# Designing a minibinder against a cupin barrel

The target is Cupin 2 conserved barrel domain protein.

Target sequence: MKISKLDDMFKGWFVGNFDPTLLKTNDVEVAVKSYKKGDYEEAHFHKIATEITVIVSGKVKMNGQTYVAGDIIVIEPNESTDFEALEESVNVVVKHPGANDDKYLVES

Starting binder sequence: NNNAPVTRADARLVRSSVRMMMSETRRFARTSKMSNAKKDARTMMRAVRQKERELERAMRNGASRKVVMDMLSRAMGMFDHQMAR

The predicted pose of the binder on its target:
Amino acid sequence: MKISKLDDMFKGWFVGNFDPTLLKTNDVEVAVKSYKKGDYEEAHFHKIATEITVIVSGKVKMNGQTYVAGDIIVIEPNESTDFEALEESVNVVVKHPGANDDKYLVES
Amino acid sequence: NNNAPVTRADARLVRSSVRMMMSETRRFARTSKMSNAKKDARTMMRAVRQKERELERAMRNGASRKVVMDMLSRAMGMFDHQMAR
């Protein structure tokens, strides 16, 4: 049995091709991400990966819509999304596959 | 060549590449609007410092140019991958 702390993981990524990681793989990426009110990620999209976001606690805004605990959002390849934490929030993020250089910013 | 020993120029490239990764990590900590940026920068700095130690040890122990440059390439690829997430 091996014990680790989420706070030691880079941006909450604890499975995937990361350093550190608890399971190094290119097949999937898994994170638990914590946010404070006002944290914001610019609009972006992936060409290869499907991204699944589970809202565990708090309230967030994605693509103009508000989501709360229990909501699961699936972002398909080539679908853009932004992100804003409307209050302190915790999410689980799963990406399949783990793809290098697959994140593209939407033109500003 | 791939079997050649590490040259002084190779060692300078390794060290400058590590320094660049550290500098970029510090810039991320200073410029990111994300509340966890400083914590994440500390995690990244630890990872970069570990790679630095591995690279320096390999060079001291006489690892070939190919081995050292492959190690550097993997470290830089991992860094870029993580910073993009």
């Amino acid at each position: 049995m091996k014990i680790s702390k989420l706070d030691d993981m880079f941006k909450g990524w604890f499975v995937g091709n990361f350093d550190p990681t608890l399971l190094k793989t290119n097949d999937v990426e898994v994170a638990v991400k914590s946010y404070k009110k006002g944290d914001y990620e610019e609009a972006h999209f992936h060409k290869i990966a499907t991204e699944i976001t589970v809202i565990v606690s708090g309230k967030v805004k994605m693509n103009g819509q508000t989501y709360v605990a229990g909501d699961i959002i699936v972002i398909e390849p080539n679908e853009s999304t932004d992100f804003e934490a409307l209050e302190e929030s915790v999410n689980v993020v799963v990406k399949h596959p783990g793809a290098n250089d697959d994140k593209y910013l939407v033109e500003s | 060549n791939n079997n050649a020993p590490v040259t002084r120029a190779d060692a300078r490239l390794v060290r400058s590449s590590v320094r660049m990764m550290m500098s970029e990590t510090r810039r991320f900590a200073r410029t990111s609007k994300m509340s966890n940026a400083k914590k994440d920068a500390r995690t990244m700095m630890r990872a970069v410092r570990q790679k630095e130690r591995e690279l320096e040890r390999a060079m001291r122990n006489g690892a070939s140019r190919k081995v050292v440059m492959d190690m550097l390439s993997r470290a830089m690829g991992m860094f870029d991958h993580q910073m993009a997430r």

All structures and binding effects described here are computed predictions, and none is an experimental measurement.

## Helices 2 and 3 and the neighbouring loops

Problem: With the starting binder as parent, what does H81N+Q82K in helix 3 do?

Solution: Predicted binding is weaker. N81 keeps the hydrogen bonds to target N17 and N100 but loses histidine's packing against target F18. K82 reaches target W13, and its hydrogen bond moves from the backbone of target D19 to that of P20. Either change could be responsible.

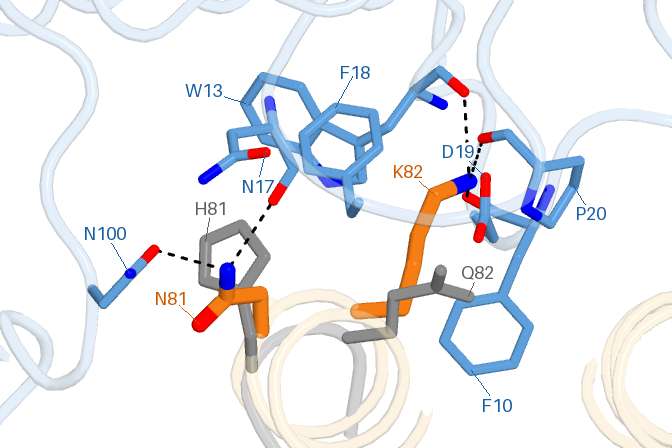
H81N+Q82K near target F10, W13, N17, F18, D19, P20 and N100, with old side chains gray, new ones orange and target residues blue. Each close-up shows one of several predicted models, with close polar atoms joined by dashes; a bond that most other predictions lack is treated as absent in the text.

Problem: How does D40L+R46M in helix 2 fare?

Solution: By the model, this mutant is far less likely to bind. In the parent, D40 hydrogen-bonds to the backbone of target K11, and R46 forms a salt bridge with target D8. Hydrophobic side chains can replace neither interaction, a plausible cause, though the mutant cannot be placed reliably on the target.

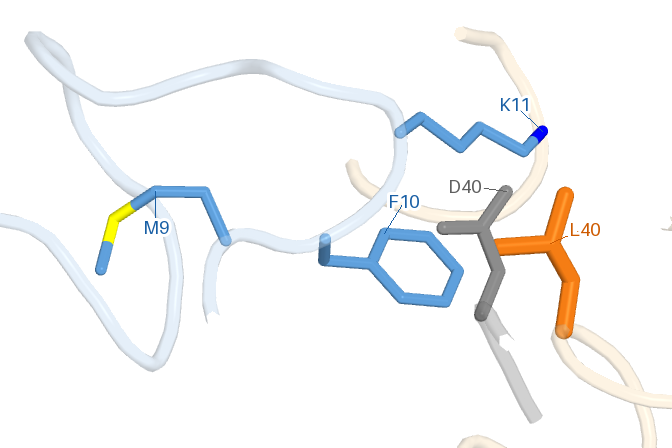
D40L beside target M9, F10 and K11.

Problem: What follows from M78Q+R85D, in helix 3 and the tail beyond it?

Solution: The pair is predicted to improve binding, and this mutant becomes the parent. Q78 still lies against target N17 and F18, and its amide adds hydrogen bonding to N17. The charge reversal at 85 turns a likely repulsion from target K95 into a salt bridge, but does the opposite at target E29. Which mutation matters more is unresolved.

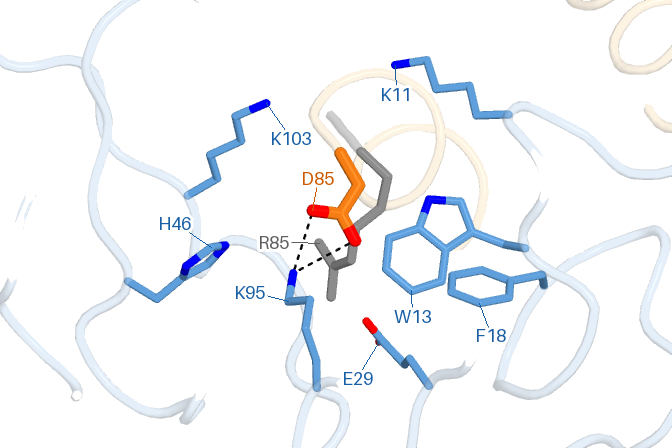
R85D among target residues including W13, F18, E29, K95 and K103.

Problem: What about S35Y+Q78H, in the loop before helix 2 and in helix 3?

Solution: Predicted binding is much weaker. Y35 rests along target S34, Y35 and K36 but gives up serine's hydrogen bonding to target D39. H78 only grazes target N17 and K24. Both rings may be poor fits where the parent has well-placed polar groups.

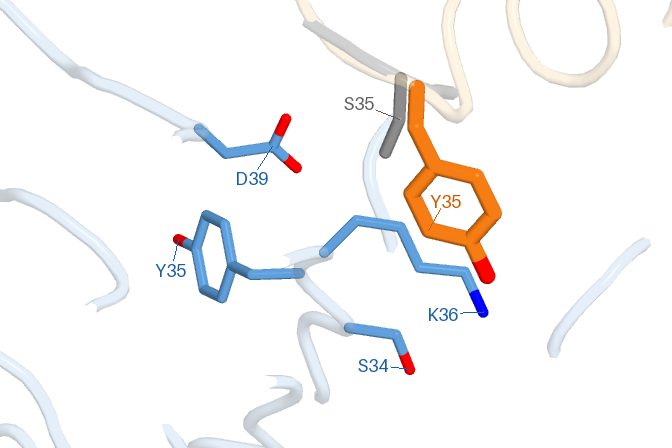
S35Y with target S34, Y35, K36 and D39.

Problem: How does K39Y+Q82I, spanning helices 2 and 3, compare with the parent?

Solution: It is predicted to bind far worse. The parent's K39 donates hydrogen bonds to the target backbone at D7 and M9, while Q82 bonds to it at D19. Isoleucine has no polar side-chain group and tyrosine has a different reach, but without a trustworthy modelled complex that explanation is tentative.

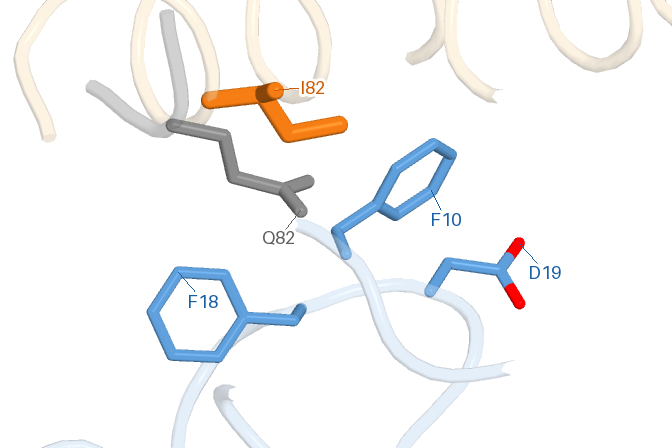
Q82I next to target F10, F18 and D19.

Problem: In the same helices, what is the effect of T43V+R74E?

Solution: Predicted binding is much stronger, and both mutations are carried forward. Valine swaps threonine's hydroxyl for a methyl, keeping contact with target F10 and P20 while adding D8 and M9. R74 has no lasting partner, whereas E74 forms a salt bridge with target K24. A snugger fit and complementary charge may both contribute.

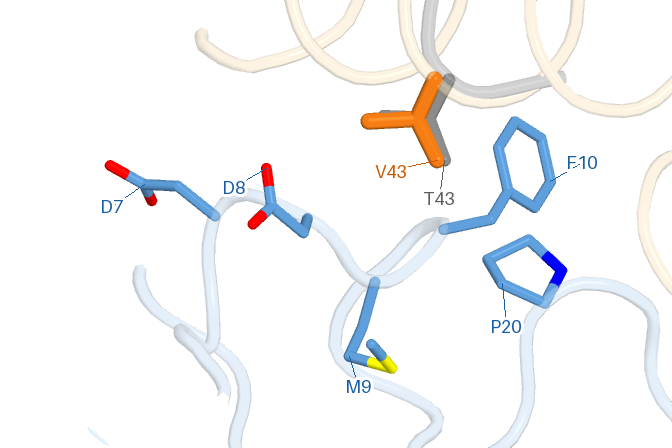
T43V against target D7, D8, M9, F10 and P20.

Problem: What happens with V43K+A84Y, in helix 2 and at the end of helix 3?

Solution: The mutant is predicted to bind worse. K43 hydrogen-bonds to the target backbone at D7 and M9, but loses valine's contact with target P20, and binder K39 loses its own bond to M9. Y84 merely brushes target K103, which the backbone of A84 bonds to. The new interactions apparently fail to repay these losses.

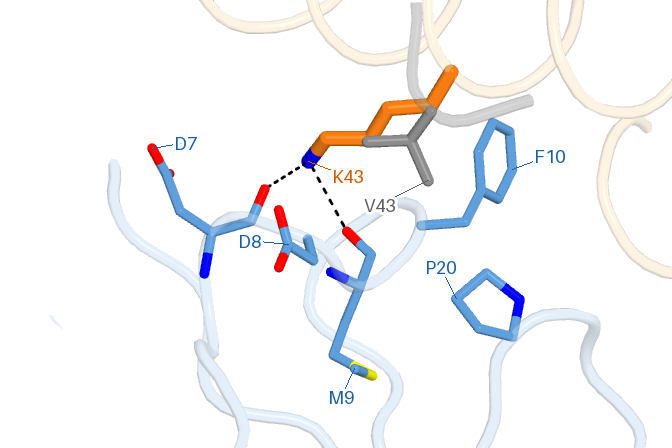
V43K facing target D7, D8, M9, F10 and P20.

Problem: How does E74T+G77Y, within helix 3, affect the design?

Solution: It is predicted to impair binding. Y77 gains packing against target N17 and N100, but neutral T74 cannot keep the salt bridge to target K24. The charge pair may be worth more than the added aromatic surface.

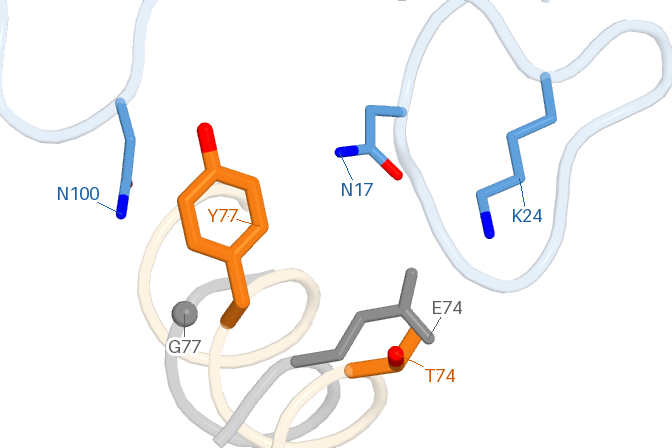
E74T+G77Y with target N17, K24 and N100.

Problem: What do the aromatic rings of D40Y+V43F do in helix 2?

Solution: They make predicted binding much weaker. Y40 still touches target F10 and K11 but lacks aspartate's bond to the K11 backbone. F43 loses target M9 and P20, and binder F28 comes away from F10 and K11. This patch seems too tight for both rings together.

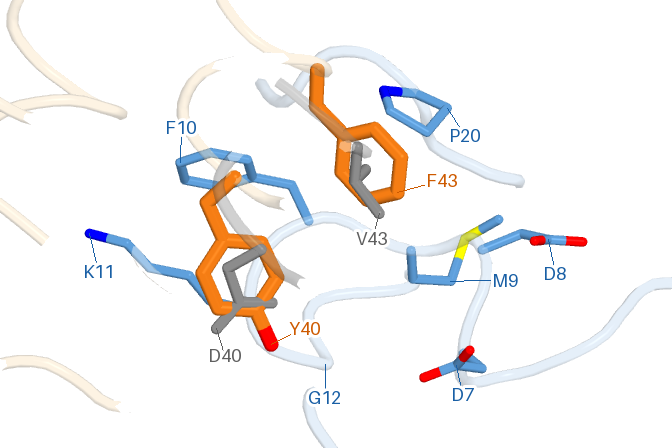
D40Y+V43F along target residues D7 to G12 and P20.

Problem: What comes of P5R+Q50R, in the N-terminal loop and helix 2?

Solution: The mutant is more likely to bind, by the model, and takes over as parent. Q50 has no consistent partner, but the longer, positive R50 forms a salt bridge with target D19. Position 5 makes no stable contact before or after, so Q50R is the likelier contributor, although it is not tested alone.

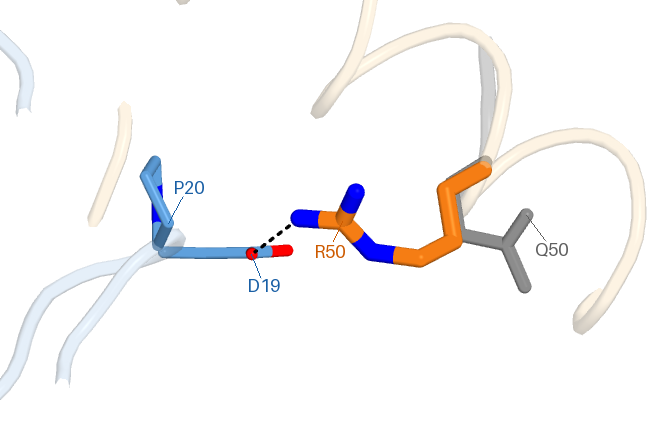
Q50R beside target D19 and P20.

## Around target F10 and K11

Problem: How does F28V+M44N, in helices 1 and 2, turn out?

Solution: It is predicted to bind much worse. The ring of F28 lies against target F10 and K11, which the shorter valine no longer holds. N44 still touches F10, but offers a polar amide in place of methionine. Together they probably strip hydrophobic cover from that target ring.

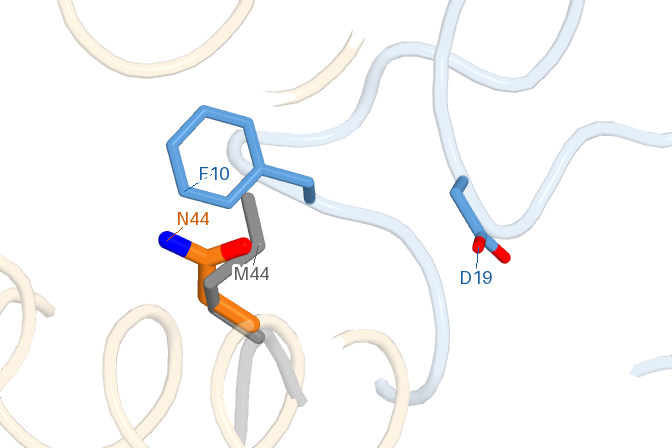
M44N near target F10 and D19.

Problem: What does D40E+D85G do to helix 2 and the tail?

Solution: Predicted binding is weaker. In this parent, D85 has shifted to lie against target K11 and W13, hydrogen-bonding to both and pairing with target K33. Glycine only skims these residues. E40 keeps aspartate's contacts, which points toward the tail as the cause, though binder M34 and N36 also lose contacts.

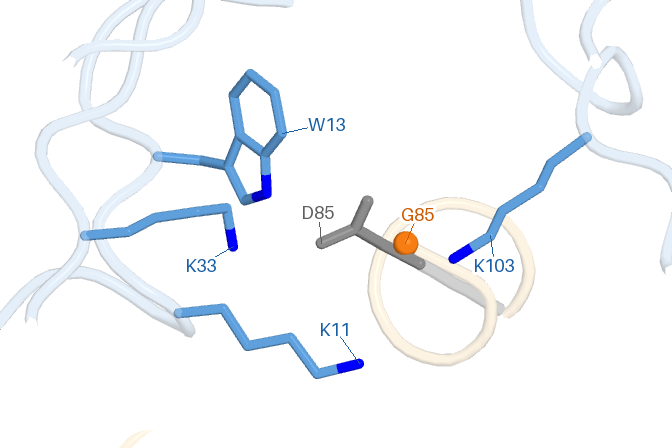
D85G with target K11, W13, K33 and K103.

Problem: What if helices 1 and 3 each receive a glutamine, as F28Q+H81Q?

Solution: The model finds binding far less likely. Q28 hydrogen-bonds to target K11 but loses the ring's packing there and on target F10. Q81 preserves histidine's contacts with target F18, N100 and E29 and adds A99. The missing phenyl ring is therefore the more obvious suspect.

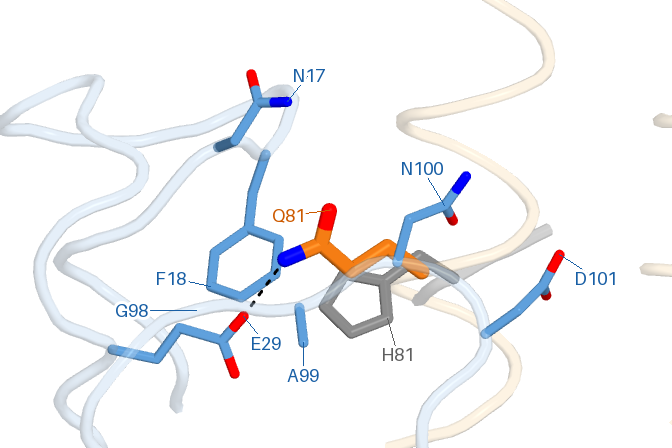
H81Q among target residues including F18, E29, A99 and N100.

Problem: How does F28V fare with a loop mutation as its partner, in F28V+S35T?

Solution: The pair is predicted to impair binding. T35 reproduces serine's contacts with target K36 and D39, while V28 again loses target F10 and K11. The drop is smaller than with F28V+M44N, suggesting that M44N carries a cost of its own.

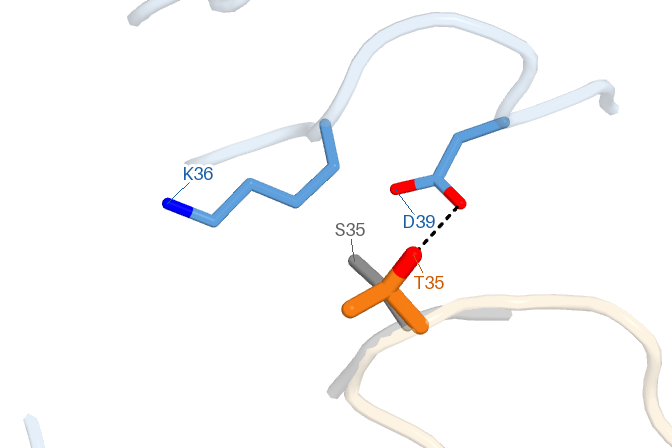
S35T next to target K36 and D39.

Problem: What is the result of F28W+D40N, in helices 1 and 2?

Solution: This mutant is predicted to bind worse. Both new residues still touch target F10 and K11, and N40 keeps the bond to the K11 backbone, so their own contacts do not explain it. Binder N36 and K39 lose hydrogen bonds to the target backbone, perhaps reflecting a small shift in fit.

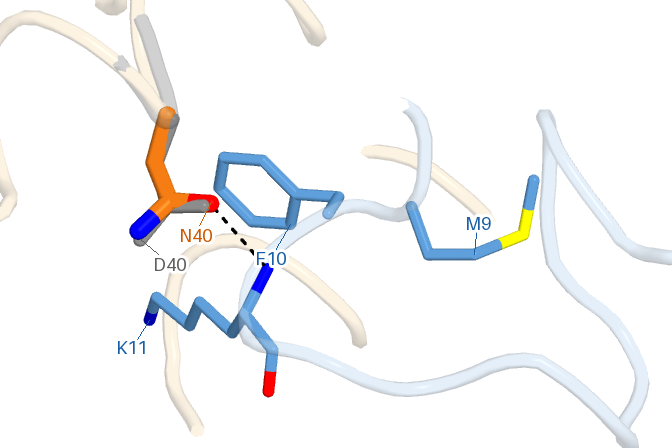
D40N beside target M9, F10 and K11.

Problem: And what of F28Y+H81N, in helices 1 and 3?

Solution: Binding is less likely, by the model. Y28 keeps target K11 but loses F10. N81 trades histidine's hydrogen bond to target E29 for bonds to target N17 and N100, and binder D85 moves toward target K95. Both mutants containing H81N fall behind their parents, but neither isolates it.

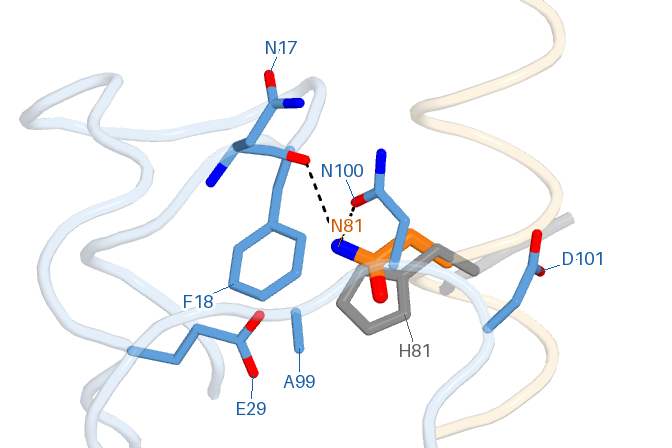
H81N with target N17, F18, E29, A99, N100 and D101.

## Along helix 2 and its surroundings

Problem: What does A47I+A84D, replacing alanines in helices 2 and 3, bring?

Solution: Predicted binding is far weaker. I47 touches target P20 instead of D19, and its bulk may disturb the helix, since binder K39 and V43 lose contacts. D84 forfeits the backbone hydrogen bond to target K103 and puts a negative charge near target D101, where repulsion is expected.

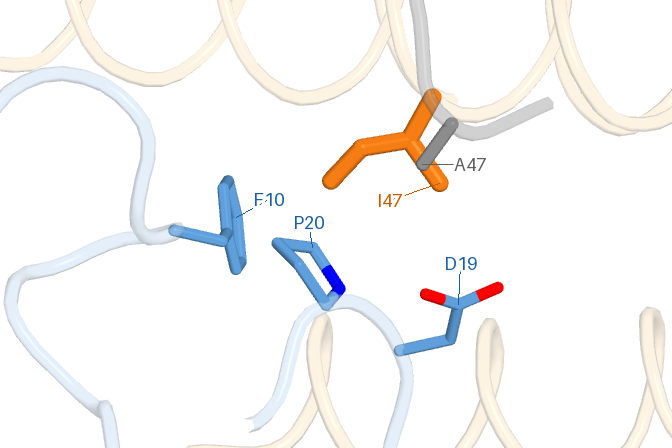
A47I near target F10, D19 and P20.

Problem: How do the glycines of A29G+E52G, in helices 1 and 2, affect the design?

Solution: Predicted binding is essentially unchanged, and the parent is retained. Neither position engages the target consistently, before or after. Glycine often destabilizes helices, but no penalty is apparent here.

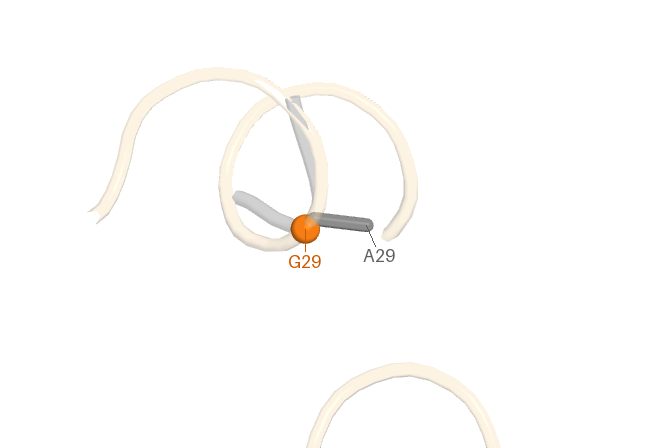
A29G, with no target residue near enough to draw.

Problem: What happens when K39F+R50L makes helix 2 more hydrophobic?

Solution: The mutant is predicted to bind far worse. F39 still touches target D7 but cannot donate lysine's hydrogen bond to the backbone of target M9. L50 loses the salt bridge to target D19, and the binder's tail rearranges. These acidic parts of the target seem to suit positive side chains.

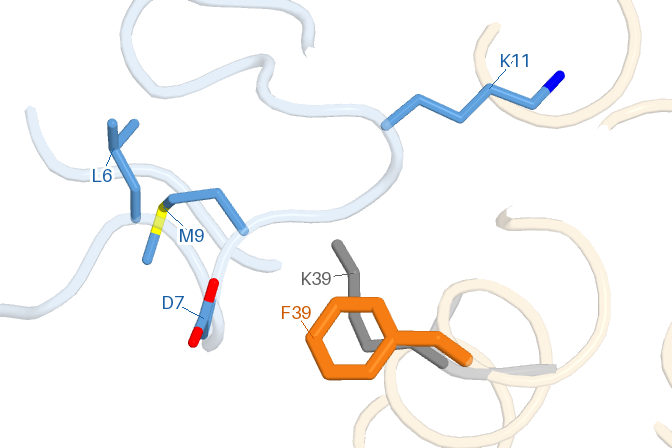
K39F alongside target L6, D7, M9 and K11.

## The interface as a whole

The best design of the series carries P5R+T43V+Q50R+R74E+M78Q+R85D. It is predicted to bind far better than the start, and its interface is modelled with confidence.

Final binder sequence: NNNARVTRADARLVRSSVRMMMSETRRFARTSKMSNAKKDARVMMRAVRRKERELERAMRNGASRKVVMDMLSEAMGQFDHQMAD

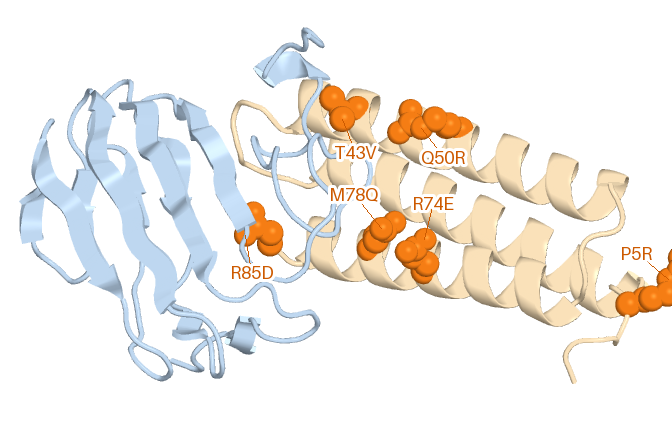
The final complex, with the target pale blue, the binder pale orange and side chains that differ from the start as orange spheres.

Because the mutations come in pairs, preferences at single positions are inferences. Around target F10, the predictions favor fitted hydrophobic cover: phenylalanine at binder position 28, compact valine at 43 and methionine at 44. Near target N17 and F18, they favor binder Q78, H81 and Q82, which both pack and hydrogen-bond. Binder S35 supplies a small hydroxyl for target D39, while binder K39 and D40 hold the target backbone.

The predictions also favor matched charges: binder R46 with target D8, R50 with target D19, E74 with target K24, and D85 with a target lysine, K33 in the final model. They disfavor exchanging these polar anchors for hydrophobic groups, adding bulk at binder positions 43, 47 or 84, and replacing F28, even with another aromatic residue.